Designing a minibinder against a PqqD family protein

The target is a PqqD family protein from Ignavibacteriales.

Target sequence: MAKKEKPVLNYLELTPVYIVDFIDEGGMVTVLEPKFKKEWLKKLLKPVMKHENLKVRLDEIGSATWRLINGERKVQDIVNELVRIFGEKIDPADLRTTKFLTGLMHHDYITFKELTKERKY

Starting binder sequence: MVNIYLISQKENYILIMIEYKDKKNKTYYFYYVYYKEKGKIYREYDDFMKKEIKPSPEMLKYVDKIAKKFIKKLLKQ

All structures and binding outcomes here are computed predictions, not measurements.

1. The first change is Ile7Val, in the binder's first strand, where isoleucine rests against target Tyr11, Asp94 and Thr98. With valine there, the target is predicted to find the binder an essentially unchanged partner, so the starting sequence remains the working design. Valine misses Asp94, and binder Asn3 loses a hydrogen bond to target Lys6. Keeping contact with Tyr11 and Thr98 apparently suffices.

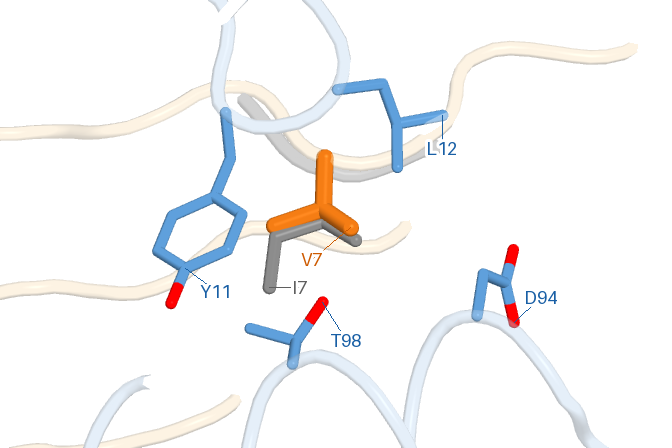
Ile7Val beside target Tyr11, Leu12, Asp94 and Thr98, with the old side chain gray, the new one orange and target residues blue. The close-ups each come from a single predicted structure, whose polar contacts are dashed; a bond that most other predictions lack is treated as absent in the text.

2. Next comes Tyr31Phe/Lys50Pro. Binder Tyr31, in the third strand, touches target Leu95 and Lys99 and hydrogen-bonds to Thr102; loop residue Lys50 has no lasting contact. Against the working design, this variant wins on predicted affinity by a wide margin and is carried forward. Phe31 lies against target Leu95, Thr98, Lys99 and Thr102, while Pro50 grazes His106. A nonpolar ring may suit this helical surface, and proline may stiffen the loop, but their contributions cannot be separated.

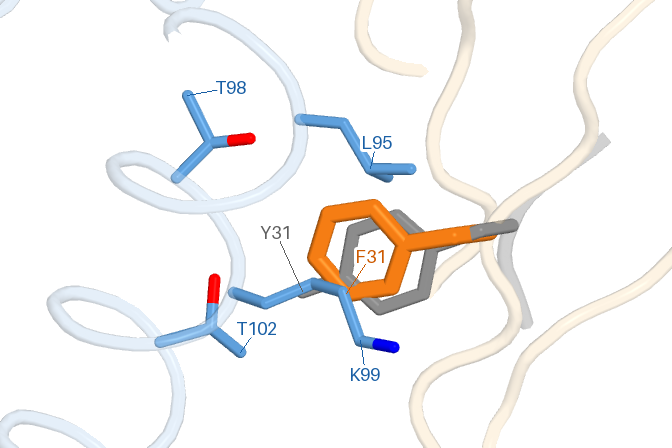
Tyr31Phe with target Leu95, Thr98, Lys99 and Thr102.

3. Ser8Asn/Phe70Leu alters a first-strand serine that hydrogen-bonds to target Asp94 and a helix residue that touches target Val8. The modelled binder ends up binding about as well as before, and neither change is kept. Both interactions survive, which may explain the tie. Asn8 also reaches target Leu12, while binder Ile7 loses Leu12 and Met17 loses target Thr102.

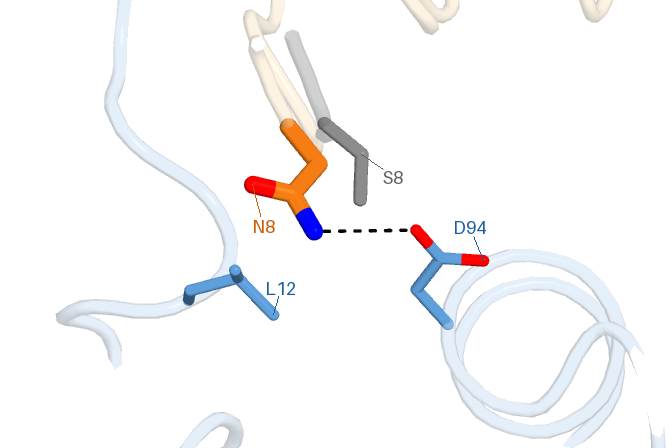
Ser8Asn with target Leu12 and Asp94.

4. Leu15Ile falls in the second strand, where leucine contacts target Asp94 and Leu95. The change seems not to matter for predicted binding and is left behind. Ile15 holds only Leu95, while binder Ile7 trades target Leu12 for Asp94, perhaps compensating.

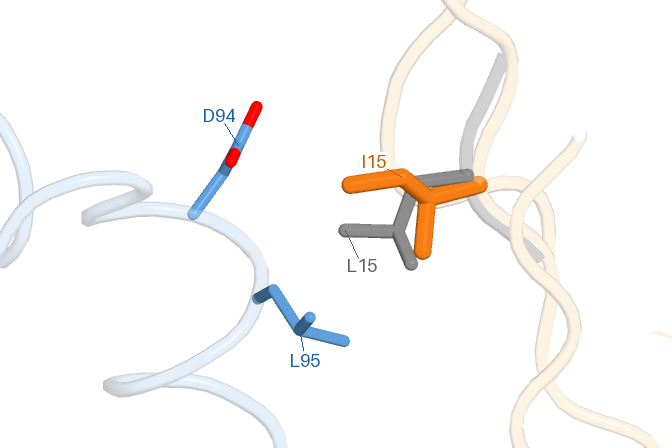
Leu15Ile with target Asp94 and Leu95.

5. Phe31Asp replaces the ring lying on target Leu95, Thr98, Lys99 and Thr102. If it is built in, the target is expected to find the binder a far looser partner, so Phe31 stays. No reliable bound arrangement emerges. Aspartate probably covers too little of this patch, and burying its charge would be costly.

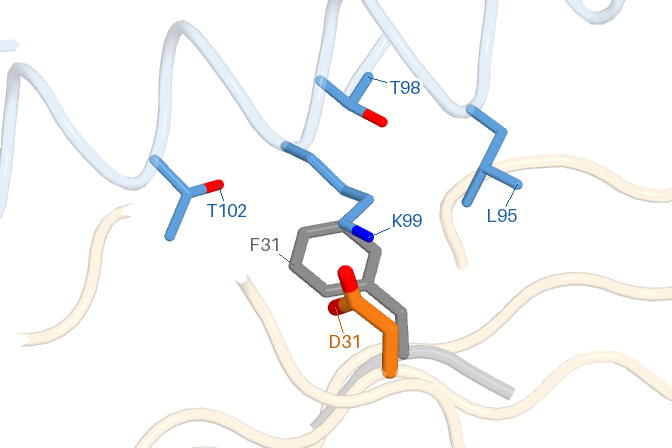
Phe31Asp with target Leu95, Thr98, Lys99 and Thr102.

6. This step tries Leu6Lys/Leu15Ile/Tyr62Glu. Binder Leu6 forms backbone hydrogen bonds with target Leu9 and Tyr11, Leu15 touches target Asp94 and Leu95, and helix residue Tyr62 has no regular partner. The variant ties with the working design on computed affinity and is dropped. Lys6 keeps the backbone bonds, which need no particular side chain and so may explain the tolerance. Ile15 behaves as in step 4, and Glu62 stays off the interface.

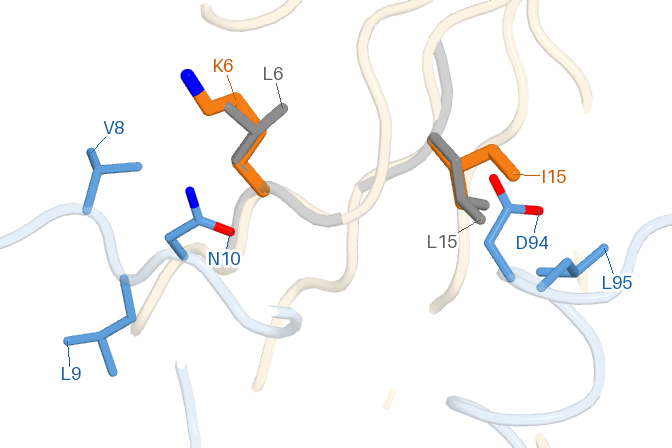
Leu6Lys/Leu15Ile with target Val8, Leu9, Asn10, Asp94 and Leu95.

7. In Tyr5Met/Phe31Tyr/Asp47Glu, the original first-strand Tyr5 lies against target Leu9, Tyr11 and Leu14, Phe31 covers the helical patch, and fourth-strand Asp47 makes no stable contact. The binder ends up binding far worse in the prediction, and the working design stands. With no dependable complex, the cause is uncertain. Losing the Tyr5 ring and restoring the hydroxyl at position 31 are both plausible contributors.

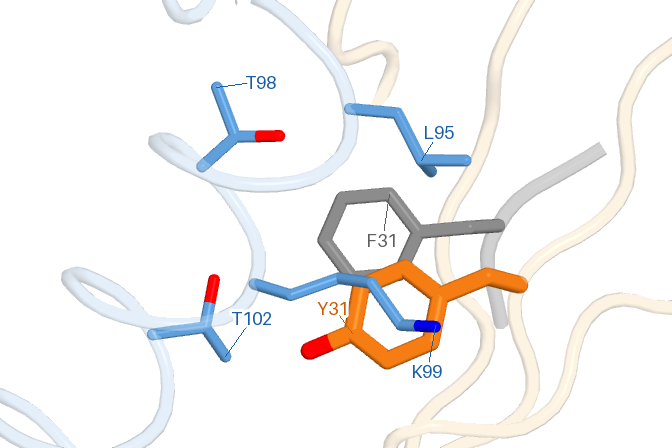
Phe31Tyr with target Leu95, Thr98, Lys99 and Thr102.

8. Ile7Arg revisits the isoleucine that now touches target Tyr11, Leu12 and Thr98. It seems to hurt predicted binding badly and is discarded. The binder can no longer be placed with confidence. Since valine was tolerated, this site probably prefers a compact nonpolar group to a long charged one.

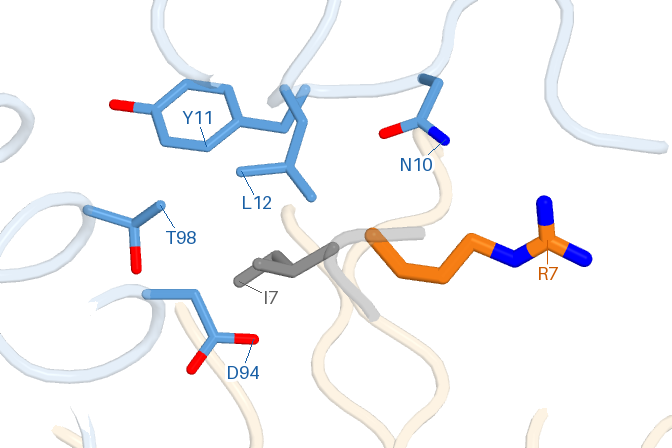
Ile7Arg with target Tyr11, Leu12, Asp94 and Thr98.

9. Ile4Lys/Ile7Tyr/Phe31Ile follows. Binder Ile4 pairs its backbone with target Leu9, Ile7 sits by target Tyr11, Leu12 and Thr98, and Phe31 occupies the helical patch. The target is predicted to find this variant a much looser partner, and nothing is kept. Its bound position is unresolved. Crowding at position 7 or reduced coverage at 31 could contribute, though no change is isolated.

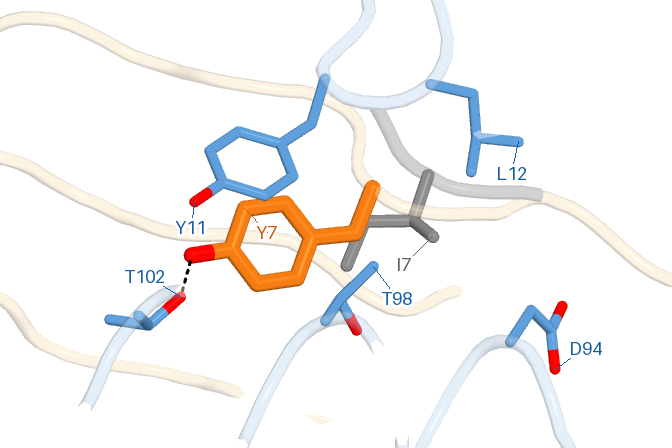
Ile7Tyr with target Tyr11, Leu12, Asp94, Thr98 and Thr102.

10. Asn3Ile changes a first-strand residue that currently has no persistent target contact. The variant wins on predicted affinity and becomes the working design. Ile3 meets target Leu9, and binder Val2 and Ile4 gain contact with target Lys6. Isoleucine favors strands and offers leucine a nonpolar neighbor, so it likely secures this end of the pairing.

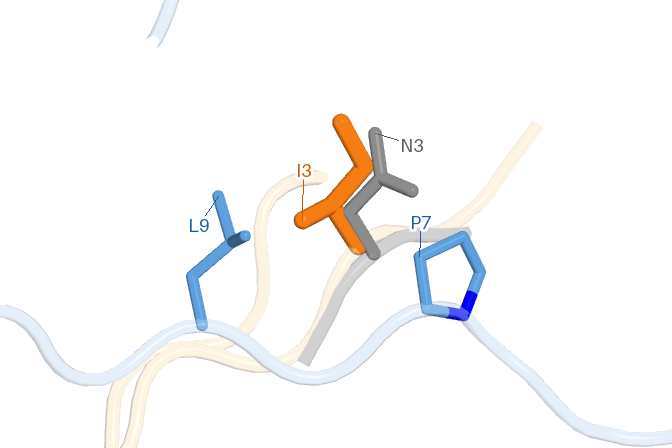
Asn3Ile with target Pro7 and Leu9.

11. Consider Leu15Ile/Phe31Leu/Glu44Pro. Binder Leu15 touches target Asp94 and Leu95, Phe31 touches target Leu95, Thr98 and Lys99, and fourth-strand Glu44 forms a salt bridge with that lysine. The modelled binder ends up binding far worse, so the changes are dropped. Ile15 keeps its partners, but Leu31 reaches only Lys99, and Pro44 substitutes a backbone hydrogen bond for the bridge. Despite new contacts elsewhere, the lost ring or a proline within a strand probably costs too much, since Leu15Ile alone was neutral.

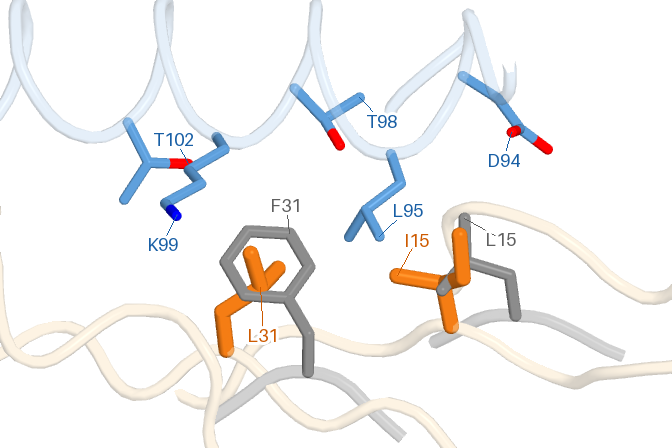
Leu15Ile/Phe31Leu with target Asp94, Leu95, Thr98, Lys99 and Thr102.

12. Ser8Phe/Tyr13Glu/Asp46Asn replaces two hydrogen-bond partners of target Asp94, Ser8 and second-strand Tyr13, plus the currently unengaged Asp46. The combination seems to hurt computed binding greatly and is not retained. Phe8 merely touches Asp94, and Glu13 disengages. Asn46 meets target Lys99 and binder Lys10 bridges to Asp94, but these gains apparently cannot offset the lost hydrogen bonds and an acid placed near another acid.

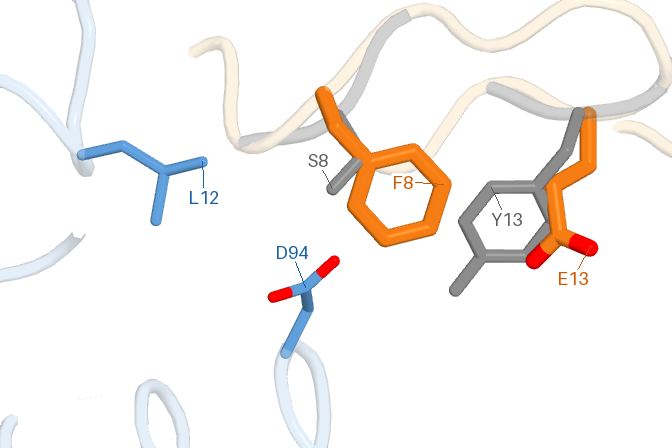
Ser8Phe/Tyr13Glu with target Leu12 and Asp94.

13. Next is Tyr13Arg/Tyr28Trp/Leu75Ala. Binder Tyr13 touches and hydrogen-bonds to target Asp94, while third-strand Tyr28 and helix residue Leu75 lie off the interface. This variant beats the working design on predicted affinity and replaces it. Arg13 forms a salt bridge with Asp94, binder Phe31 regains target Thr102, and binder Tyr45 engages target Leu95 and Lys99. Charge pairing is a plausible reason, although Trp28 and Ala75, still without contacts, may act indirectly.

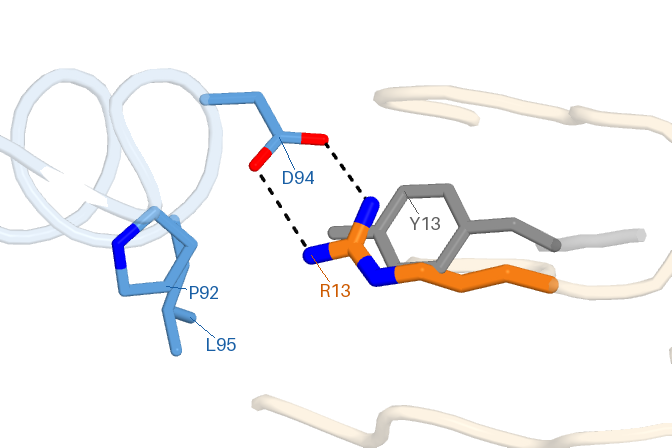
Tyr13Arg with target Pro92, Asp94 and Leu95.

14. Ile4Arg/Tyr5Val/Leu6Phe rewrites the stretch whose backbone pairs with target Pro7, Leu9 and Tyr11 and whose tyrosine meets target Leu9, Tyr11 and Leu14. The target is expected to find this a far looser partner, and the working design stands. The binder shifts: Val5 takes over the bonds to Pro7 and Leu9, Phe6 fills the former tyrosine site, and Arg4 touches target Pro7 and Leu115. The strand seems to slip by one residue, costing binder Ile3 its contact with Leu9 and Ile7 its contacts with target Tyr11 and Thr98.

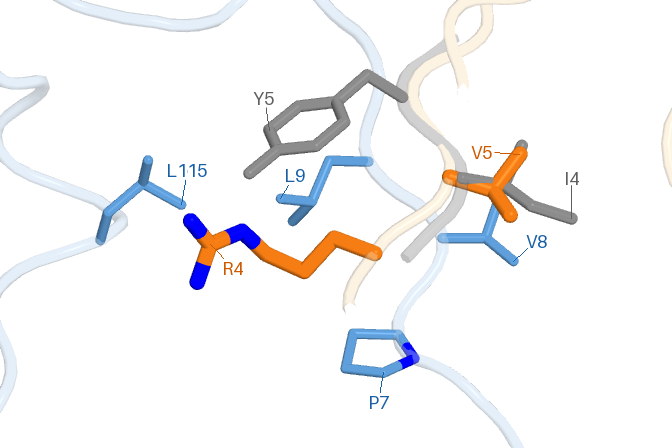
Ile4Arg/Tyr5Val with target Pro7, Val8, Leu9 and Leu115, the old binder overlaid on the new pose.

15. Arg13Leu/Leu15Ile/Lys21Phe alters the second strand, where Arg13 bridges to target Asp94, Leu15 touches Asp94 and Leu95, and Lys21 sits near the similarly charged target Arg119. The binder ends up with worse predicted binding, and the changes are dropped. Leu13 and Phe21 make no lasting contact, Ile15 holds only Leu95, and binder Tyr45 and Met49 lose interactions with target Lys99. Losing the arginine's bridge may be the main cost, even though binder Lys10 now pairs with Asp94.

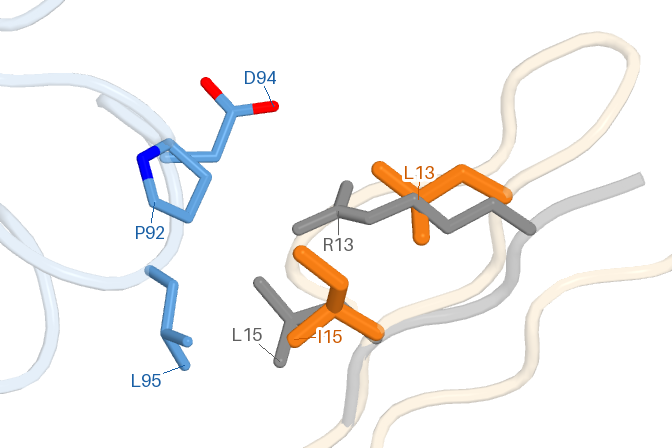
Arg13Leu/Leu15Ile with target Pro92, Asp94 and Leu95.

16. Pro50Leu/Phe70Met replaces the loop proline resting on target His106 and the helix ring touching target Val8. The pair seems to hurt predicted binding and is not kept. Leu50 leaves His106, Met70 still meets Val8, and hydrogen bonds from binder Ile4 and Ser8 to target Pro7 and Asp94 disappear. Because position 70 accepted leucine in step 3, losing proline is the likelier cause, though unproven.

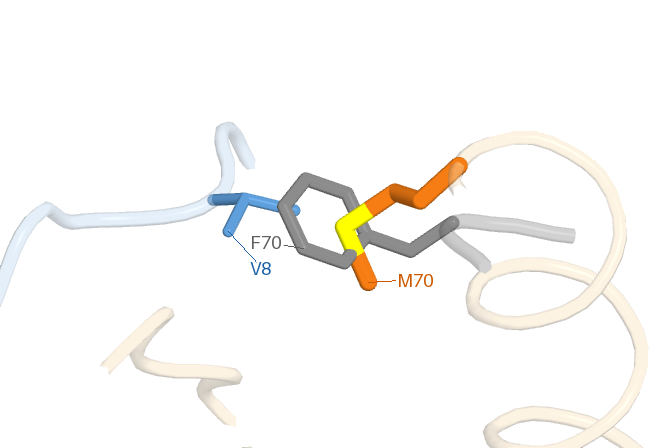
Phe70Met with target Val8, the old binder overlaid on the new pose.

The best design overall comes from step 13. It carries Asn3Ile/Tyr13Arg/Tyr28Trp/Tyr31Phe/Lys50Pro/Leu75Ala, has a confidently modelled interface, and is predicted to bind far better than the start.

Final binder sequence: MVIIYLISQKENRILIMIEYKDKKNKTWYFFYVYYKEKGKIYREYDDFMPKEIKPSPEMLKYVDKIAKKFIKKLAKQ

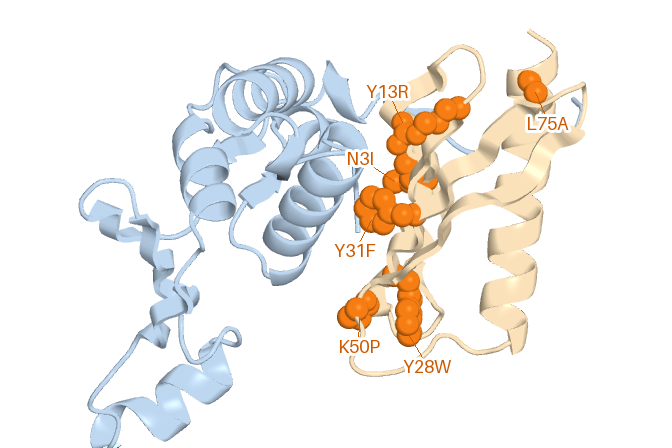
The final complex, with the target pale blue, the binder pale orange and side chains that differ from the start as orange spheres.

For this target, the predictions favor a binder strand whose positions 4 and 6 pair through the backbone with target Pro7, Leu9 and Tyr11. Along it, they favor isoleucine at 3, tyrosine at 5 and a compact nonpolar side chain at 7, while position 6 tolerates lysine. Against the target's helical surface, they favor phenylalanine at binder position 31, leucine or isoleucine at 15, and probably proline at 50 beside target His106. Target Asp94 appears best served by a hydrogen-bond donor at binder position 8 and arginine at 13.

The predictions argue most directly against arginine at 7 and aspartate at 31. Combined changes also suggest avoiding a bulky ring at 7, smaller aliphatic side chains at 31, acidic or nonpolar residues at 13, and substitutions that shift the strand pairing.